Researcher: The target is an Spx/MgsR family RNA polymerase-binding regulatory protein from a Gammaproteobacteria bacterium.

Target sequence: MLKVFGIPNCDQVKKSQKWLKDRGIEFEFHDYKKQNITKKQLGEWCKEIKWEILLNKRSRTWKEISGKELSEKDKSNFTQAKAITLMQQNPTLIKRPVIQNGKTITVGFDDKIFCQNYK

Starting minibinder: PPFLTDDEMFERSKRAVRIIGKIIGDKELAEDYVMDIEDEVMEEPEKGREIFEKYLKEMKSKL

Modelled complex:
């Protein structure tokens, strides 16, 4: 079963859901605000894609964390485990949508990428 | 006085950012700003107008 993760009112999530529905592709939707994403789930995604791809560096939460809590050394030593912990604690740090079909993981909406991976 | 609902203002905000993105030739930046607006409004819904004005000002500075 294909899974779509994100926040339902966001344009890229809406576009992704419409793209799938228009093609008769069934999916489960996971709302980050209603269901906490787990470190286990984030870890499984990071086996298939780099954690840097998942991280929403444009979010206000990221800007505050990186400006206040990360020294220059901490930024250069930033690890996948630290990123997973931050994303688990702060769901807006996770890009949306994340779409999972087995081992295939995509981030964001892109018609070409969806055609290549989901139909 | 404005009669826009919060939802109508939210959608107009995203449209305005996208229009400026077309003008400057950087649609990807516009989509990034739309995502930022969405993130911030979801965290602080009562500050929607303030959030929109912030991102519009930043986007306009690129004209």
């Amino acid at each position: 079963m294909l899974k779509v993760f994100g926040i339902p009112n966001c344009d890229q999530v809406k576009k992704s859901q419409k793209w799938l529905k228009d093609r008769g592709i069934e999916f489960e939707f996971h709302d980050y605000k209603k269901q906490n994403i787990t470190k286990k789930q984030l870890g499984e995604w990071c086996k298939e894609i780099k954690w840097e791809i998942l991280l929403n560096k444009r979010s206000r939460t990221w800007k505050e964390i990186s400006g206040k809590e990360l020294s220059e050394k901490d930024k250069s030593n930033f690890t996948q485990a630290k990123a997973i912990t931050l994303m688990q604690q702060n769901p807006t740090l996770i890009k949306r949508p994340v779409i999972q079909n087995g081992k295939t993981i995509t981030v964001g909406f892109d018609d070409k990428i969806f055609c290549q991976n989901y139909k | 006085p404005p009669f826009l609902t919060d939802d109508e203002m939210f959608e107009r905000s995203k449209r305005a950012v996208r229009i400026i993105g077309k003008i400057i030739g950087d649609k990807e930046l516009a989509e990034d700003y739309v995502m930022d607006i969405e993130d911030e409004v979801m965290e602080e819904p009562e500050k929607g107008r303030e959030i929109f004005e912030k991102y519009l000002k930043e986007m306009k500075s690129k004209l």

Modeller: All structures and effects on binding here are computed predictions, not measurements.

Researcher: The first step is M42Q, in the binder's second helix, where Met42 rests against target Ile7 and Asn9. What happens?

Modeller: It is predicted to be strongly advantageous and is carried forward. Gln42 hydrogen-bonds to target Lys33, while binder Glu31 and Asp32 gain hydrogen bonds to target Gln12 and Asn56, respectively. An amide probably suits this partly polar patch better than methionine.

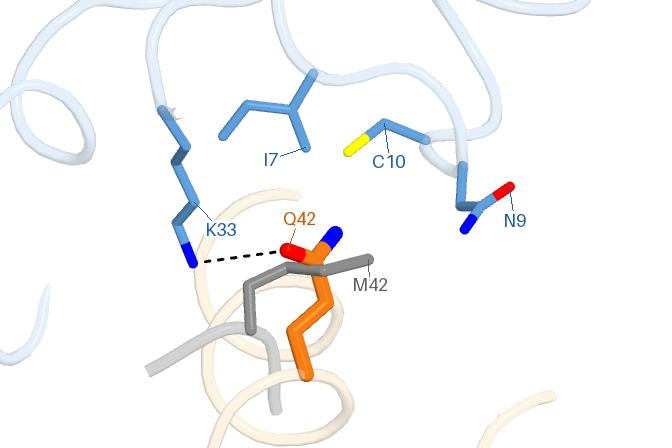
M42Q near target Ile7, Asn9 and Lys33, with the old side chain gray, the new one orange and target residues blue. Throughout, dashed lines are the polar contacts of just the one model drawn; the text follows the consensus of the predictions, so the two can differ.

Researcher: Next is I24L+M35Q+D39P. Ile24, in helix 1, has no steady target contact. In helix 2, Met35 touches target Lys95 and Arg96, while Asp39 touches target Thr92 and salt-bridges Arg96.

Modeller: The set is predicted to be advantageous and becomes the best design so far. Gln35 adds a hydrogen bond to the backbone of target Arg96, and Pro39 sits against target Ile7 and Thr92. Binder Gln42 switches from target Lys33 to the Pro8 backbone, and binder Asp26 pairs with target Arg58. A closer fit may outweigh the lost salt bridge, but no single mutation can be credited.

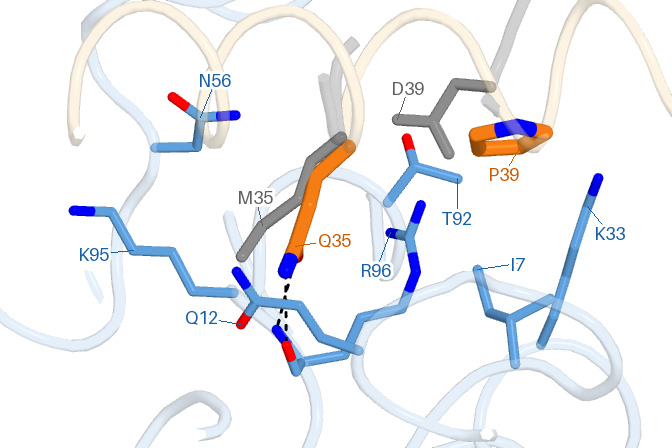
M35Q+D39P with target Ile7, Thr92, Lys95 and Arg96.

Researcher: What about K14E? The binder's Lys14, in helix 1, forms a salt bridge with target Asp11.

Modeller: That is predicted to be severely damaging, leaving no reliable binding arrangement. The reversed charge probably repels target Asp11, so lysine stays.

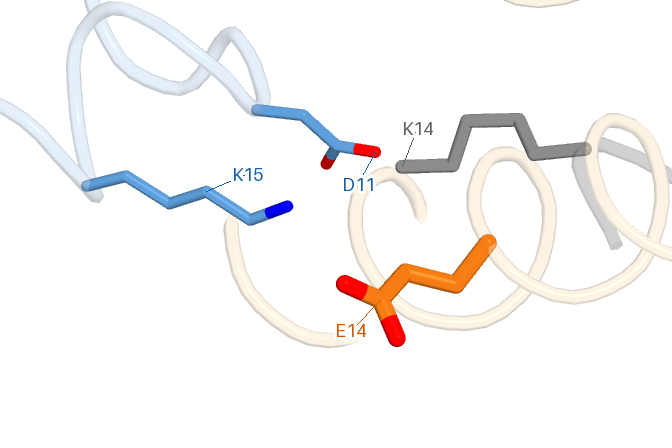
K14E laid onto the earlier design's pose, beside target Asp11 and Lys15.

Researcher: And E38W? Glu38, in helix 2, touches target Cys10, salt-bridges Arg96 and hydrogen-bonds to the Asp11 backbone, despite that residue's like charge.

Modeller: It is predicted to be highly damaging, and the binder cannot be placed with confidence. Tryptophan is bulky and uncharged, so it presumably cannot replace the carboxylate's bonds.

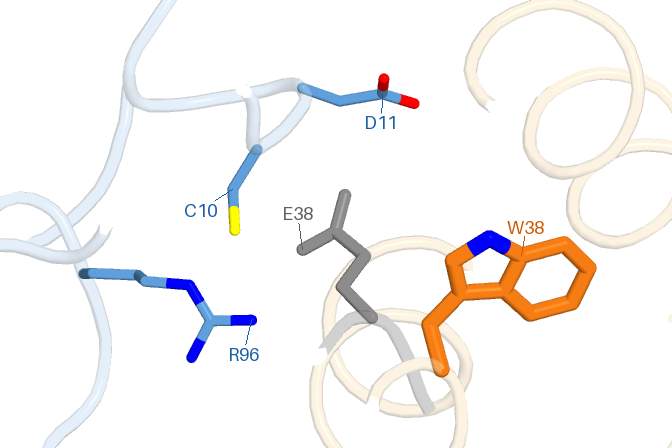
E38W overlaid on the earlier pose, with target Cys10, Asp11 and Arg96.

Researcher: M9L+F10Y changes two helix 1 residues with no steady target contact. How does it fare?

Modeller: The pair is predicted to be advantageous and is kept. Neither new residue steadily touches the target, but binder Asp36, Ile51 and Tyr55 gain contacts with target Arg60. The effect may be indirect, through how the helices settle together.

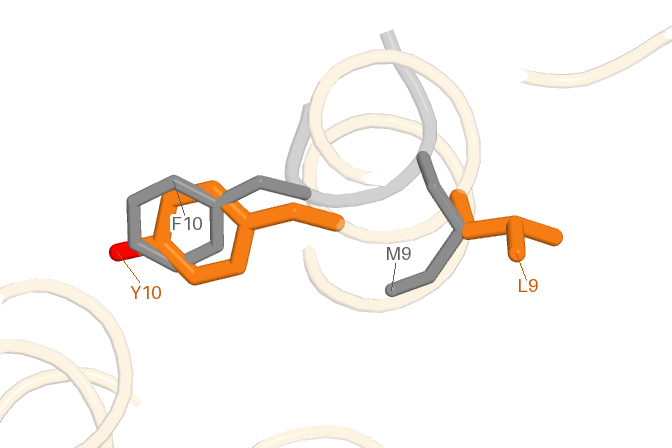
M9L+F10Y, with no target residue close enough to draw.

Researcher: Q35M+P39D restores two starting residues. Gln35 currently hydrogen-bonds to target Gln12 and Arg96, and Pro39 lies against target Thr92 and Arg96.

Modeller: Reverting is predicted to be strongly damaging. Asp39 regains its salt bridge with target Arg96, but Met35 lacks glutamine's side-chain hydrogen bonds, and binder Asp32 loses target Asn56 and Lys95. Since Leu24 is unchanged, this supports keeping Gln35 and Pro39 as a pair, without separating their roles.

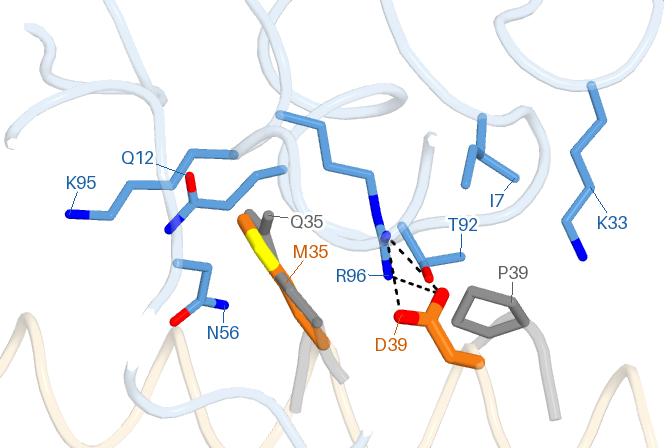
Q35M+P39D with target Gln12, Asn56, Thr92, Lys95 and Arg96.

Researcher: What does I51D do? Ile51, in helix 3, leans on target Arg60.

Modeller: It is predicted to be advantageous and joins the best design so far. Asp51 only grazes target Arg60, and binder Asp36 loses its salt bridge there, so the contacts do not explain the gain. Negative charge near this basic patch may help at a distance.

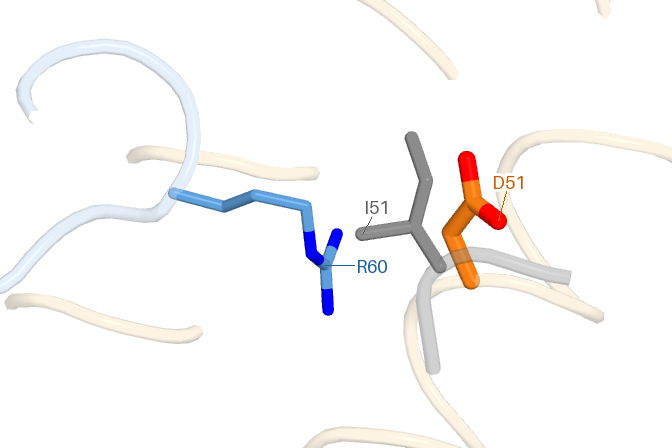
I51D beside target Arg60.

Researcher: Then D51L replaces that aspartate, with its faint contact to target Arg60.

Modeller: This is predicted to be damaging, so Asp51 stays. Leu51 settles against target Arg60 and binder Asp36 regains its salt bridge, but more contact need not mean a better design. The position seems to prefer aspartate to either hydrophobic residue.

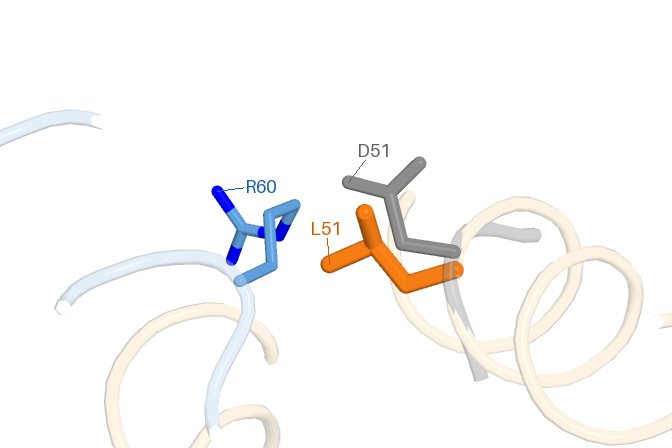
D51L beside target Arg60.

Researcher: How about D36H? Asp36, in helix 2, touches target Ser59 and hydrogen-bonds to Thr61 and the Arg60 backbone.

Modeller: Histidine is predicted to be very damaging. It still reaches target Ser59 and Arg60, but the bond to Thr61 disappears. A small acidic side chain probably fits the start of this target helix better.

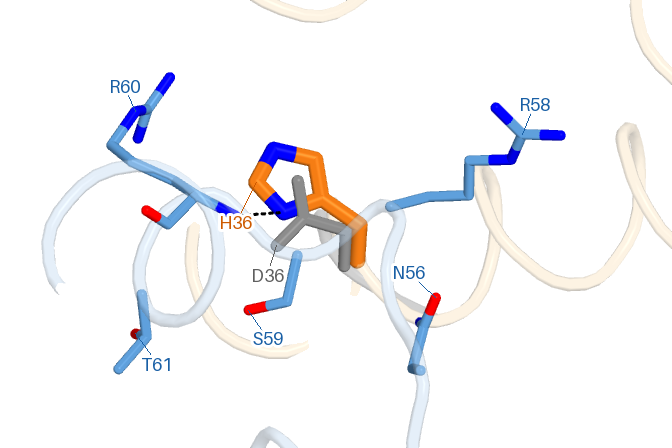
D36H with target Ser59, Arg60 and Thr61.

Researcher: Next comes R18K+L29E+I37Y. Arg18, in helix 1, salt-bridges target Asp11. In helix 2, Leu29 rests on target Arg58 and Ile37 brushes target Arg60.

Modeller: Together they are predicted to be severely damaging, with no dependable model of the complex. Lysine's shorter reach, lost leucine packing or tyrosine's bulk could each contribute.

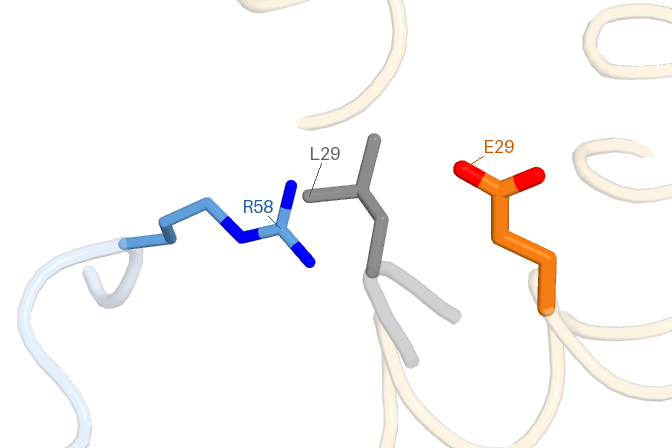
L29E laid onto the earlier pose, near target Arg58.

Researcher: And L29H+D36E+Q42R? Leu29 contacts target Arg58, Asp36 holds the target's Ser59 to Thr61 stretch, and Gln42 bonds to the backbone of target Pro8.

Modeller: This step is predicted to be highly damaging, and the binder's placement becomes uncertain. Longer side chains at 36 and 42 may misalign the hydrogen bonds, though the effects cannot be separated.

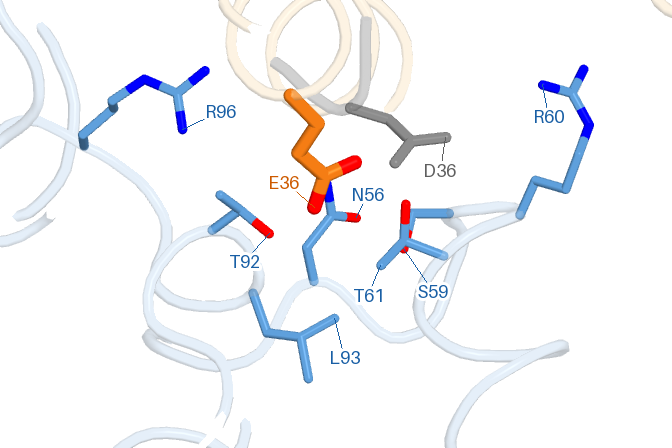
D36E overlaid on the earlier pose, with target Ser59, Arg60 and Thr61.

Researcher: E31D+D36A+E43Q lies wholly in helix 2. Glu31 touches target Gln12, Asp36 bonds to target Arg60 and Thr61, and Glu43 salt-bridges target Lys33.

Modeller: The combination is predicted to be damaging. Asp31 hydrogen-bonds to target Gln12, but Ala36 merely rests against target Arg58, and Gln43 has no steady partner. Binder Asp26 and Asp32 also lose their salt bridges to that arginine. The lost polar contacts plausibly outweigh the gains.

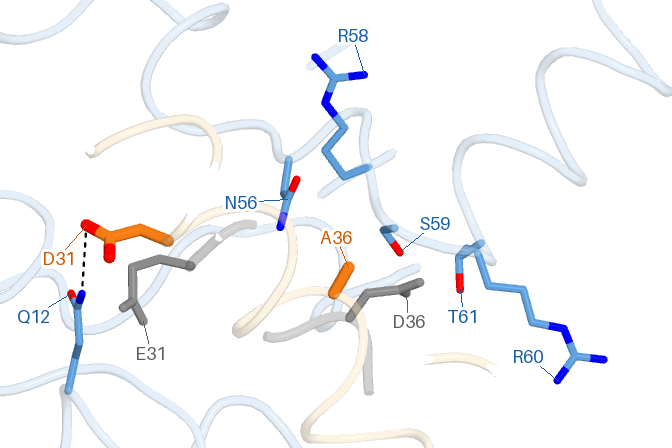
E31D+D36A with target Gln12, Arg58, Arg60 and Thr61.

Researcher: What of D32S+Q35N+E38A? Asp32 bonds to target Asn56 and salt-bridges Arg58 and Lys95. Gln35 links target Gln12 and Arg96, and Glu38 links target Asp11 and Arg96.

Modeller: These are predicted to be strongly damaging, and no trustworthy pose emerges. Shortening all three side chains and removing two charges probably dismantles the central polar network.

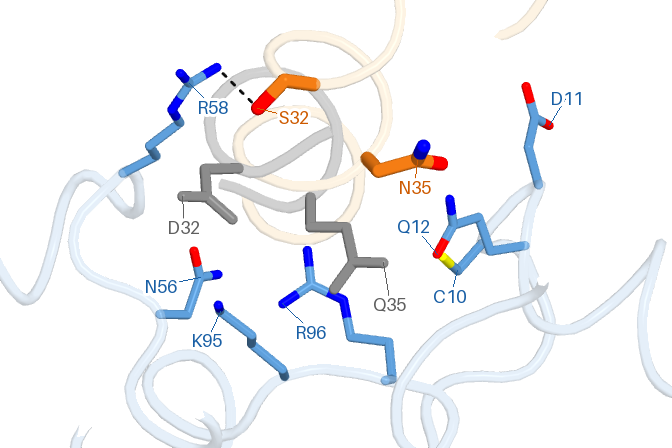
D32S+Q35N with target Gln12, Asn56, Arg58, Lys95 and Arg96.

Researcher: L29Y+D36L+E38K changes the residues facing target Arg58, Ser59 to Thr61, and Cys10, Asp11 and Arg96, respectively. What is the call?

Modeller: It is predicted to be severely damaging, without a convincing bound arrangement. Leucine's side chain cannot hydrogen-bond, and Lys38 may repel target Arg96, but neither is isolated here.

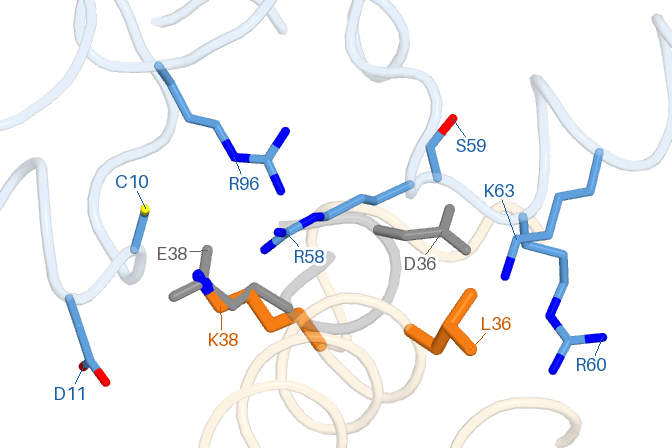
D36L+E38K with target Cys10, Asp11, Ser59, Arg60 and Arg96.

Researcher: And L29W+E38H? Leu29 lies against target Arg58, while Glu38 joins target Arg96 to the Asp11 backbone.

Modeller: The pair is predicted to be very damaging, leaving the pose unresolved. That fits a need for glutamate at 38, although a bulky Trp29 may also interfere.

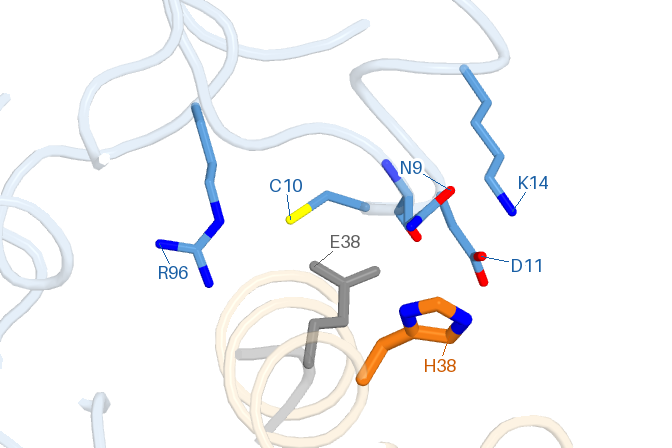
E38H with target Cys10, Asp11 and Arg96.

Researcher: What happens with K54E? Lys54, in helix 3, only skims target Arg60.

Modeller: It is predicted to be tolerated, with essentially no change, and the best design so far keeps lysine. Glu54 skims the same arginine, and is probably too peripheral for its charge to matter.

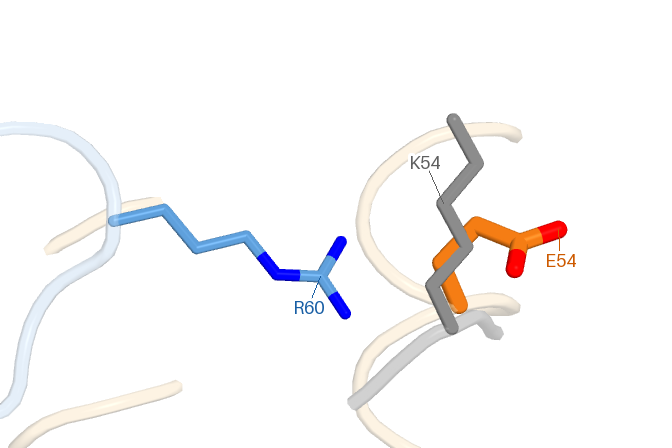
K54E beside target Arg60.

Researcher: D36E+E38D swaps two acids. Asp36 bonds to target Arg60 and Thr61, and Glu38 to target Asp11 and Arg96.

Modeller: The swap is predicted to be highly damaging, with no reliable placement. Net charge is unchanged, which suggests that side-chain length matters at one or both positions.

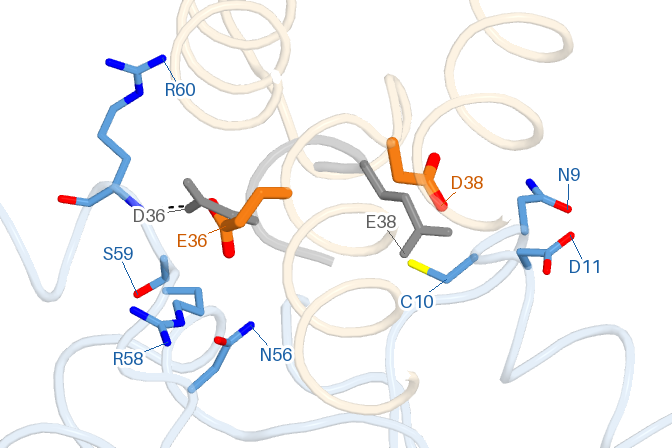
D36E+E38D with target Cys10, Asp11, Ser59 and Arg60.

Researcher: How about Y33N? Tyr33, in helix 2, makes only glancing contact with target Arg58.

Modeller: It is predicted to be strongly damaging, and the complex is no longer confidently modelled. So faint a contact does not explain this. The ring may support the binder's own fold, and asparagine is a poor helix former.

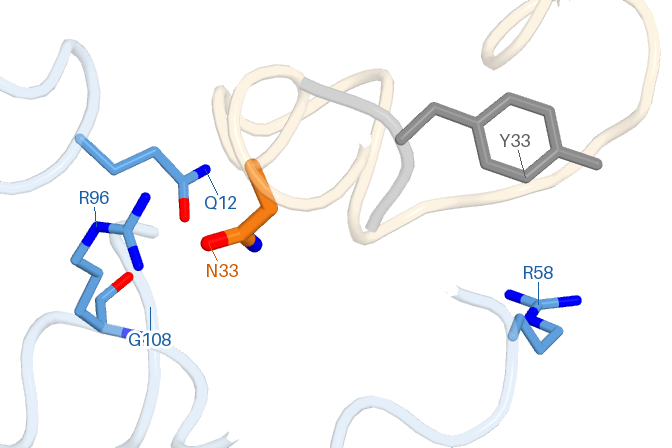
Y33N laid onto the earlier pose, with target Gln12, Arg58, Arg96 and Gly108.

Researcher: Which design is best overall?

Modeller: The one from step seven, carrying M9L+F10Y+I24L+M35Q+D39P+M42Q+I51D. It is predicted to be far better than the start, with a confidently modelled interface.

Final sequence: PPFLTDDELYERSKRAVRIIGKILGDKELAEDYVQDIEPEVQEEPEKGREDFEKYLKEMKSKL

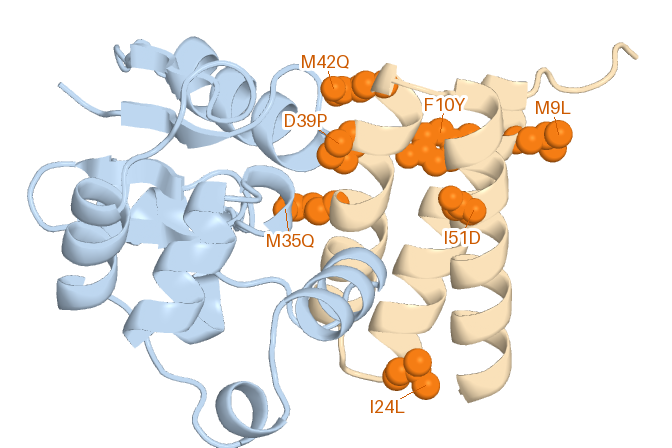
The final complex, with the target pale blue, the binder pale orange and side chains that differ from the start as orange spheres.

Researcher: What does this target want from a binder?

Modeller: The predictions favor an acidic second helix with precisely sized side chains. Binder Asp32 pairs with target Arg58 and Lys95, Asp36 bonds to target Arg60 and Thr61, and Glu38 spans target Arg96 and the Asp11 backbone. They also favor Gln35 and Pro39 together against target Gln12, Thr92 and Arg96, and an amide at 42 beside target Pro8.

Around that core, basic residues at binder positions 14 and 18 face target Asp11, Leu29 and Tyr55 lie against target Arg58 and Arg60, and aspartate is preferred to isoleucine or leucine at 51. The predictions argue against reversing the charge at 14, resizing or neutralizing the acids at 36 and 38, and assuming that a residue with little target contact, such as binder Tyr33, is free to change.